# Reshaping a Small Protein's Grip on FabG

The target is 3-oxoacyl-[acyl-carrier-protein] reductase FabG from bacteria, an enzyme of fatty acid synthesis. The binder is a 76-residue miniprotein. All structures and binding effects described here are computed predictions; none has been measured.

Target sequence: MVLDVNLKGVFNLTRHVGPYMQAQGSGSVINISSVVGVFGNIGQANYAATKAGLIGLTKTWAKEFSMKGGNVRVNAIAPGYTMTDILKTVPQEMLDKFAAMTMLGRLGQPHEIASAALFLASDESGYITGQVLQVDGGMRL

Starting design: GKKSENIFINQEVIRYDENGEEIITETLLAIVIIEEDGEVKTKETLIEQTPPDPDADEILELIVKKLEEYAKRVFQ

Predicted structure:
């Protein structure tokens, strides 16, 4: 049920975005996935499947939305553990464990994910499409 | 003359309720940046958020803010 609703919902809504953006001349679609979609994680099968599915759709839509001279780019961001308000309720011992899983030795901040999204939205990334940008401090799950 | 840039963002946020069960909120946000007669405007449209969860919007709000600031710099 949850997997069907999430993945079908994203597919049904986003499949119409490309033609609209092509008619407008340009656009950028940014799919926020997760390192869990890239690597998997114990106990997160539905989440991992949804996030991995979004990676596959990113690559498919990058191909489809560039057809016929289209100028619509489609990319994904795969965040690692990010210090959101939701994560701030997690015990410090667990946060320290997450930080230790990264090469940078810390959790990400919301503004660091937002900066990556800005880059992918802007003309500065105009040659980037079909890609998955891991913004995760070098995290290994 | 009018120029526009269209950005679509799909986001999924996982929260855990008091029983440790997952709550997954999916958001589709459209952002249109319009430059017209030297003035820059941004329009956000929340196309879908299921289930509704205002706490899921933290990163999205930062993205919108950064896009607004960026657009003003580009069109100076």
């Amino acid at each position: 049920m949850v997997l069907d609703v999430n993945l079908k919902g994203v597919f049904n809504l986003t499949r119409h975005v490309g033609p609209y953006m092509q008619a407008q001349g340009s656009g950028s679609v940014i799919n926020i996935s997760s390192v869990v979609g890239v690597f998997g994680n114990i106990g997160q099968a539905n989440y991992a499947a949804t996030k991995a599915g979004l990676i596959g759709l990113t690559k498919t839509w990058a191909k489809e939305f560039s057809m016929k001279g289209g100028n619509v780019r489609v990319n994904a961001i795969a965040p690692g553990y990010t210090m959101t308000d939701i994560l701030k309720t997690v015990p410090q011992e667990m946060l320290d464990k997450f930080a230790a899983m990264t090469m940078l030795g810390r959790l990400g901040q919301p503004h660091e994910i937002a900066s990556a999204a800005l880059f992918l939205a802007s003309d500065e990334s105009g040659y980037i499409t079909g890609q998955v940008l891991q913004v995760d401090g070098g995290m290994r799950l | 003359g009018k120029k526009s840039e269209n950005i679509f963002i799909n986001q999924e946020v996982i929260r855990y309720d008091e029983n440790g069960e997952e709550i997954i909120t999916e958001t589709l946000l459209a952002i249109v940046i319009i430059e017209e007669d030297g003035e820059v405007k941004t329009k956000e449209t929340l196309i879908e958020q299921t289930p509704p969860d205002p706490d899921a919007d933290e990163i999205l709000e930062l993205i919108v803010k950064k896009l607004e600031e960026y657009a003003k710099r580009v069109f100076q």

The binder's first strand lies along the target strand running from S28 to I32, and the two pair backbone to backbone. Its F8 reaches target residues V17 and M21, while N10 hydrogen-bonds to T14 and N31. The second strand adds lighter contacts. The binder's first helix rests on the target around P110 to L118, with L67 and Y70 near its far end. One awkward spot stands out: the binder's E5 sits close to the target's D123, and both are negative.

Each trial below applies two swaps to the working design, meaning the best design so far. At first, that is the starting design.

## The first two strands

Trial 1 combines N10→Y with E26→D. N10 hydrogen-bonds to the target's T14 and N31, and E26 on the second strand packs against target residues N6 and V10. Together the swaps are predicted to leave a weaker binder, so the working design stays as it is. Y10 keeps the backbone pairing and gains greasy contact with V10, L13 and L54, but the side-chain hydrogen bonds are gone. D26 only grazes L7. A likely reason is that the new packing does not repay the lost polar contacts, though the shorter acid at 26 may share the blame.

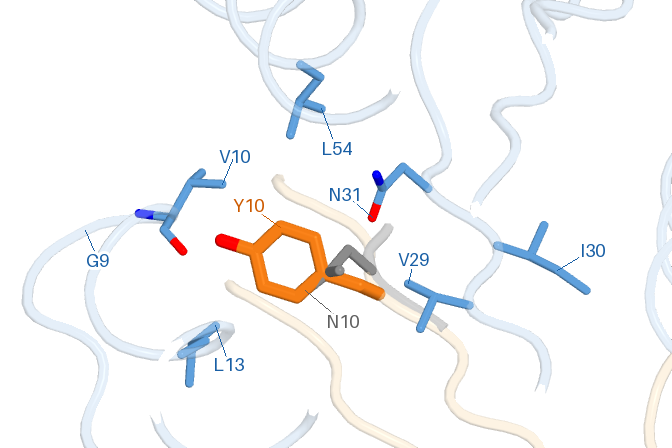
Close-up of N10→Y, with the old side chain in gray, the new one in orange and target residues including V10, L13, N31 and L54 in blue. Only one of the repeated predictions is pictured each time, with dashes for its possible hydrogen bonds; some don't hold up in repeat predictions, and the text doesn't count them.

Trial 2 combines F8→I with R15→I. F8 packs on the target's V17 and M21, and R15 lies against I86. The modelled result is likely a much poorer binder than the working design, which is kept. No reliable placement emerges, so there are no new contacts to read. F8→I trades one greasy side chain for another, so any fault there would lie in shape rather than polarity. The pair cannot be separated.

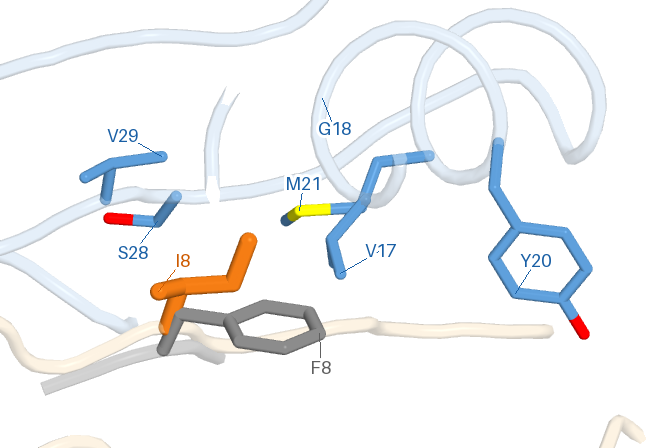
Close-up of F8→I beside target residues V17, Y20, M21 and S28.

Trial 3 combines N6→I with I24→K. The binder's N6 packs on the target's M21 and pairs with S28 through its backbone; the binder's I24 touches the target's own N6. Computed for this pair: weaker binding, and the working design is unchanged. I6 holds on to the backbone pairing but loses M21, while K24 still rests on the target's N6. The lost M21 contact may explain part of the drop.

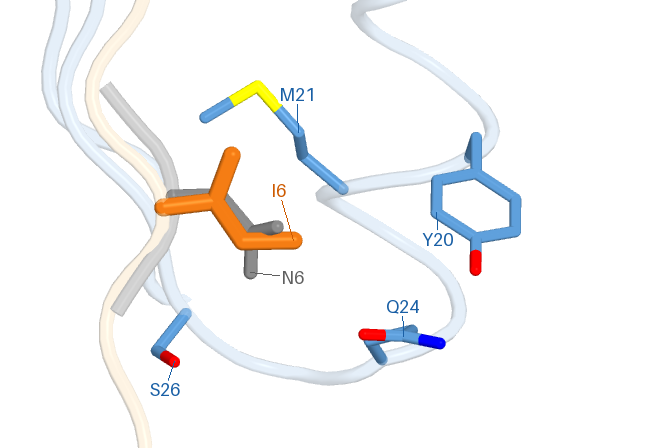
Close-up of N6→I beside target residues Y20, M21, Q24 and S26.

## Strand and helix together

Trial 4 combines I24→L with L67→K. I24 touches the target's N6, and L67 on the helix packs on L118. With both swaps applied, contact with the target should weaken greatly, by prediction, and neither is kept. The model offers no trustworthy pose. I24→L is a mild change, so suspicion falls on L67→K, which sets a charge where a greasy side chain met greasy L118.

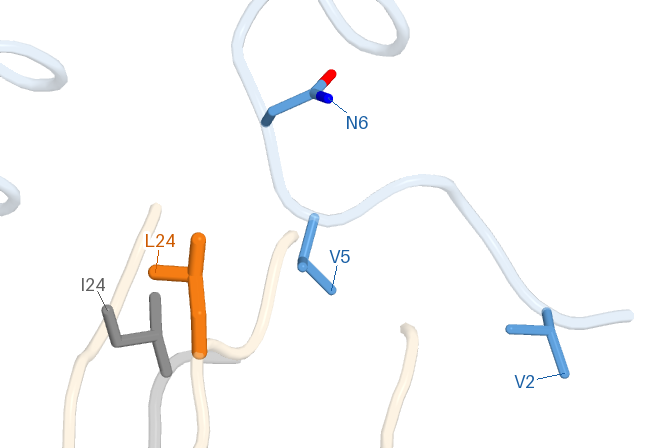
Close-up of I24→L beside target residues V2, V5 and N6.

Trial 5 combines F8→N with the same L67→K. The residues being replaced pack on V17 and M21 at one end and on L118 at the other. The pair is predicted to be strongly unfavorable to binding, and the working design stands. Again the binder finds no dependable position. Both swaps put polar or charged groups against greasy target residues, which is a plausible cause, but the trial cannot divide it between them.

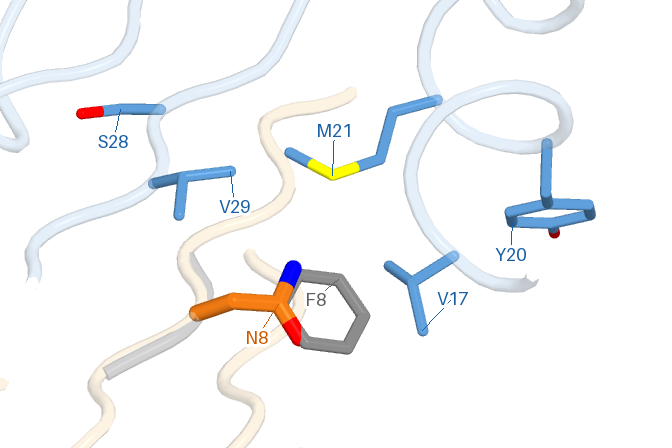
Close-up of F8→N beside target residues V17, Y20, M21 and V29.

## The start of the first strand

Trial 6 combines E5→M with Q49→K. E5 is the residue facing the like-charged D123, and Q49 on the third strand has no steady contact. The two swaps are predicted to leave a stronger binder, and both are carried forward. M5 now packs on the target's A121, while K49 still touches nothing steadily. Elsewhere, E12 loses its salt bridge with the target's K51. Removing the repulsion at position 5 is the likelier source of the gain, though K49 is not ruled out.

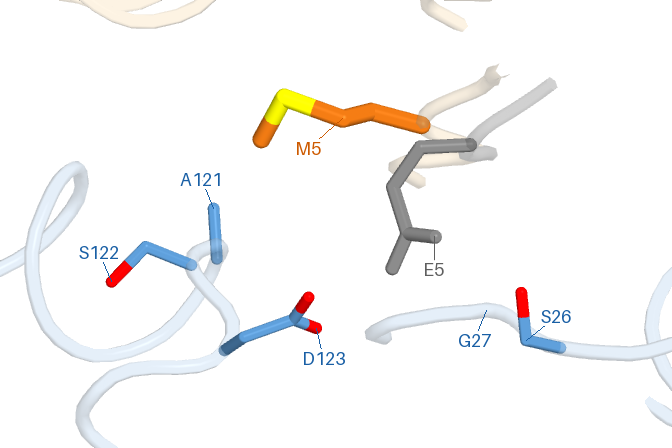
Close-up of E5→M beside target residues A121, S122 and D123.

Trial 7 combines I7→F with I9→L. I7 packs on A121 and I9 on I32. This is likely a poorer binder than the working design, according to the model, so the isoleucines stay. F7 keeps A121 and adds S28, and L9 moves from I32 to I30. Meanwhile M5 loses A121 and L67 loses L118. The bulkier ring at 7 may crowd M5 away from the alanine they share.

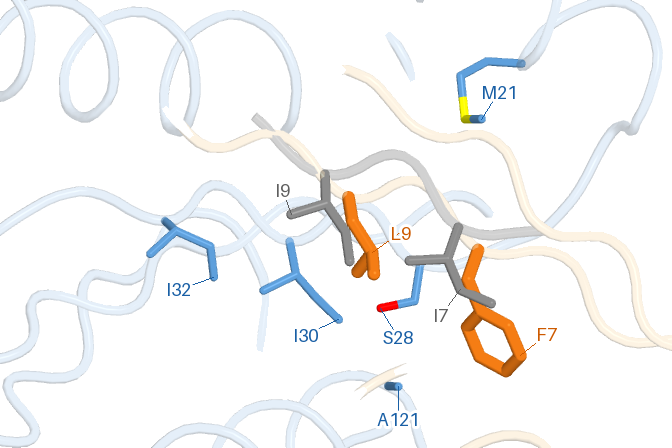
Close-up of I7→F and I9→L beside target residues S28, I30, I32 and A121.

## Charges on strand and helix

Trial 8 combines R15→I with K66→R. R15 rests on the target's I86; K66 packs on H111, A114 and S115 and hydrogen-bonds to S115. Computed for this pair: much weaker binding, and neither swap is kept. R66 retains the bond to S115 and reaches L118 but gives up H111 and A114, while I15 finds no steady partner. Because K66→R preserves the charge, R15→I is the stronger suspect. It also appeared in trial 2, yet neither trial isolates it.

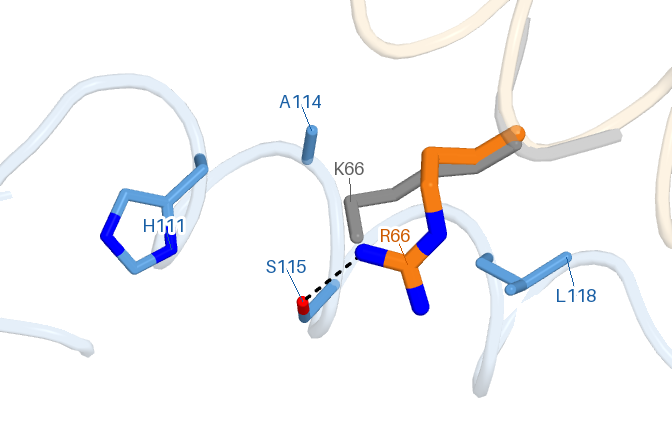
Close-up of K66→R beside target residues H111, A114, S115 and L118.

Trial 9 combines I9→L with E12→R. I9 packs on I32, and E12 hydrogen-bonds to the target's K51 through its backbone. When both are applied, contact with the target should weaken sharply, the model suggests, and the working design remains. L9 again turns to I30, and R12 loses the K51 bond and lies on T50. Placing a positive side chain near positively charged K51 is a probable fault.

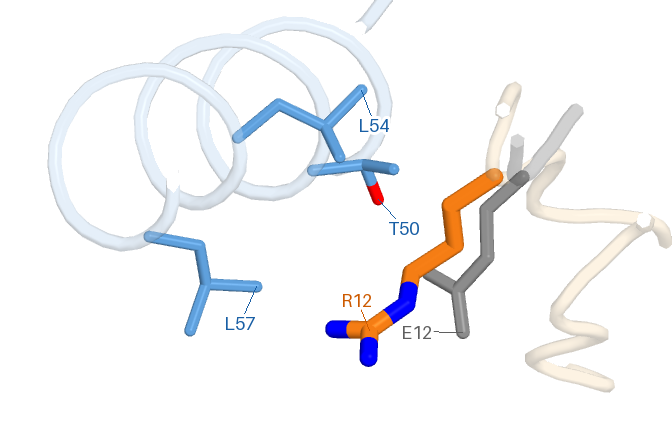
Close-up of E12→R beside target residues T50, L54 and L57.

Trial 10 combines N10→D with Y70→L. N10 packs on V10 and N31 and hydrogen-bonds to N31, while Y70 packs on L118 and S122. The pair is predicted to be highly unfavorable to binding, so both original residues remain. With no settled pose, the contacts cannot explain why. Aspartate is close to asparagine in size but brings a negative charge, a possible cause that the change at 70 leaves unproven.

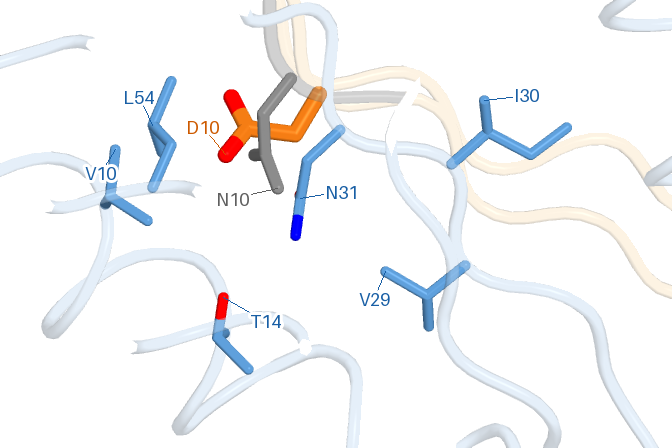
Close-up of N10→D beside target residues V10, T14, N31 and L54.

## Across the paired strands

Trial 11 combines Q11→Y with E26→R. Q11 packs on I32, and E26 on the target's N6 and V10. The swaps are predicted to leave a stronger binder, and both join the working design. Y11 stays on I32, R26 shifts to L13, and P54 gains contact with I86. The aromatic ring probably suits greasy I32 better than glutamine does, but R26 may contribute too.

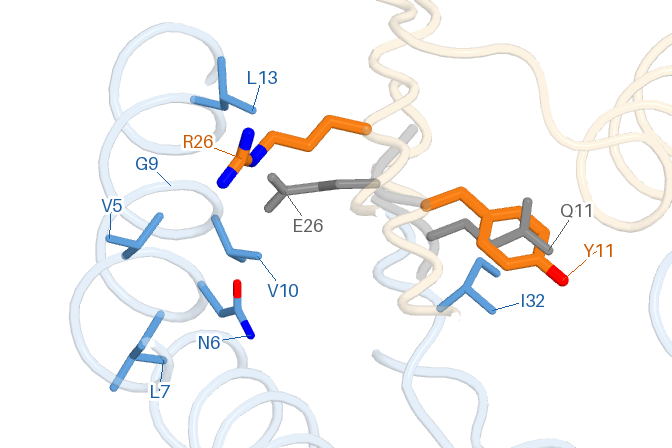
Close-up of Q11→Y and E26→R beside target residues N6, V10, L13 and I32.

Trial 12 combines I9→G with N10→S. I9 packs on I32; N10 hydrogen-bonds to T14 and N31 and pairs with I30 and I32. The result is likely a far poorer binder than the working design, in the model's estimate, and is set aside. G9 merely grazes I30, and S10 keeps only its backbone bond with I32. E12 regains its salt bridge with K51, evidently too little to compensate. Two smaller side chains leave less to hold the target, which is the likely reason.

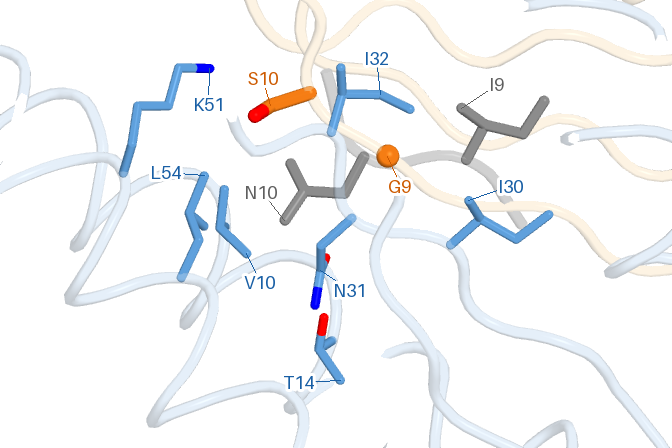
Close-up of I9→G and N10→S beside target residues T14, I30, N31 and I32.

Trial 13 combines V13→A with E22→Q. V13 has no steady contact, while E22 packs on the target's V2 and hydrogen-bonds to its N6. Computed for this pair: tighter binding, and both swaps are carried forward. A13 and Q22 only brush S34 and N46. Elsewhere, the binder's N6 side chain now hydrogen-bonds to the backbone of S26, and E12 pairs with I32 through its backbone. The swapped residues' own contacts do not explain the gain; a better-seated first strand might.

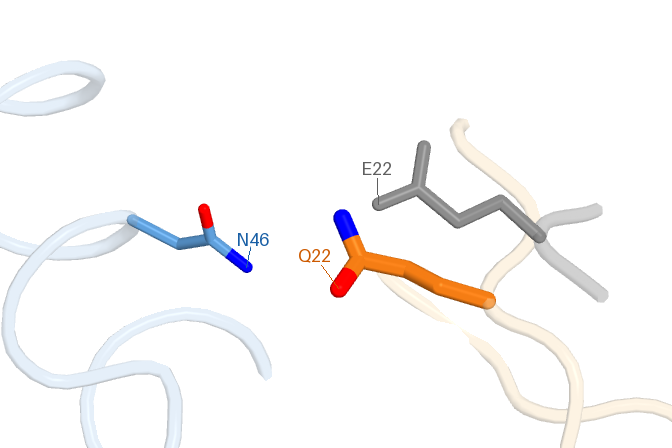
Close-up of E22→Q beside the target's N46.

Trial 14 combines N10→L with Q22→E, which restores the earlier glutamate. N10 pairs with I30 and I32 and hydrogen-bonds to N31; Q22 only brushes N46. With these swaps, contact with the target should weaken greatly, by prediction, and neither is kept. L10 packs on V10 and N31 without the side-chain bond, and E22 packs on N46. The whole pose shifts, and M5 loses A121. The returning negative charge is one candidate cause, but the shift blurs any assignment.

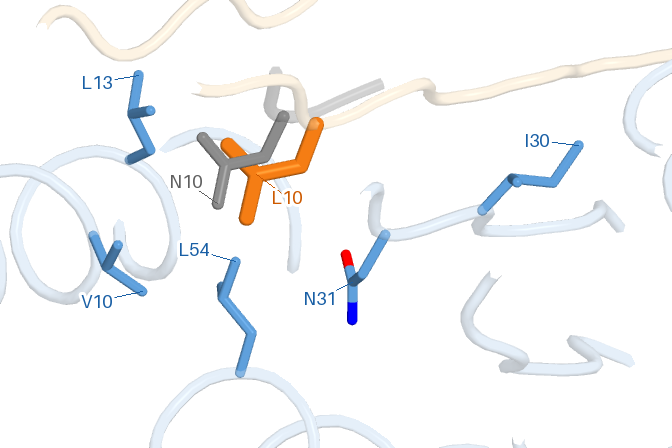
Close-up of N10→L beside target residues V10, L13, N31 and L54.

## The middle of the strand and the end of the helix

Trial 15 combines F8→L with N10→L. F8 now packs on L13, V17 and V29, and N10 still bonds to N31. The pair is predicted to be inconsequential for binding, about level with the working design, which is therefore left alone. L8 touches V17, Y20, M21 and V29; L10 reaches L13, N31, L54 and W61. Both keep their backbone pairing. Added greasy contact may offset the lost hydrogen bond.

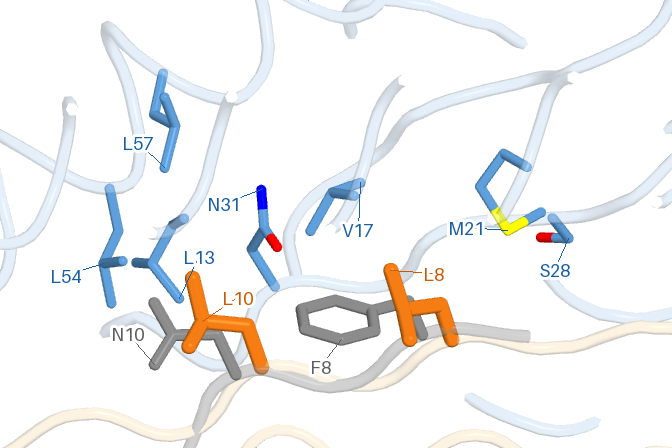
Close-up of F8→L and N10→L beside target residues L13, V17, M21, N31 and L54.

Trial 16 combines N6→Y with L67→E. The binder's N6 packs on Y20 and Q24 and hydrogen-bonds to the backbone of S26, while L67 packs on L118. The swaps are predicted to leave a much weaker binder, and neither is adopted. Y6 adds M21 and bonds to Q24 but loses S26; E67 still touches L118. The pose shifts, and M5 leaves A121. A negative charge against greasy L118 is a plausible cause, though Y6 may also play a part.

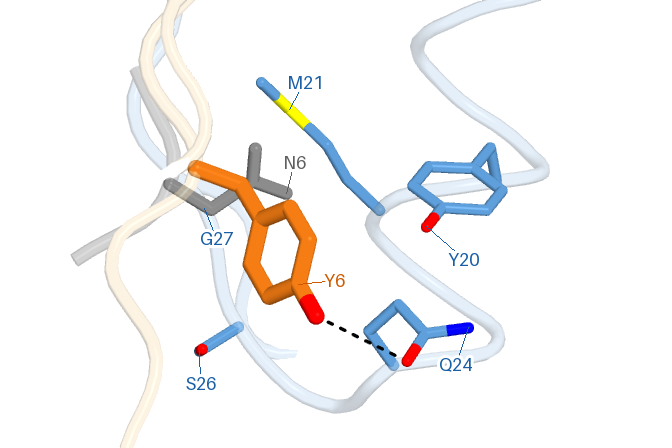
Close-up of N6→Y beside target residues Y20, M21, Q24 and S26.

## What this target wants from a binder

The overall best is the design reached in trial 13, carrying E5→M, Q11→Y, V13→A, E22→Q, E26→R and Q49→K. It is predicted to bind far better than the starting design.

Final design: GKKSMNIFINYEAIRYDENGEQIITRTLLAIVIIEEDGEVKTKETLIEKTPPDPDADEILELIVKKLEEYAKRVFQ

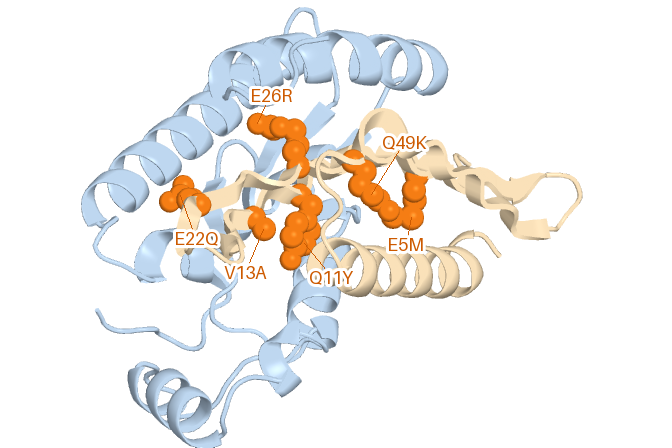
The whole final complex, with the target in pale blue, the binder in pale orange and the side chains that differ from the start as orange spheres.

The predictions favor a first strand that pairs closely with the target's S28 to I32. Near D123, position 5 should avoid negative charge; methionine, resting on A121, does well. At position 6, asparagine is the safest choice seen, since both alternatives came in losing pairs. Position 8 calls for a large greasy side chain facing V17 and its neighbors: phenylalanine serves, and leucine held level alongside N10→L, but isoleucine and asparagine appeared only in poor pairs.

Positions 7 and 9 favor isoleucine, with glycine at 9 looking especially risky. At 10, asparagine is the dependable option, and leucine is tolerable in at least one pairing. Position 11 seems to welcome an aromatic ring over I32. Position 12 should probably not be positive, with K51 nearby, and R15 is best left in place.

On the helix, position 67 wants a greasy side chain against L118; every charged replacement came in a pair that lost badly. K66 and Y70 are worth keeping, although their own effects were never isolated. The same caution covers the gains at 13, 22, 26 and 49, which arrived in pairs and show few contacts that would explain them.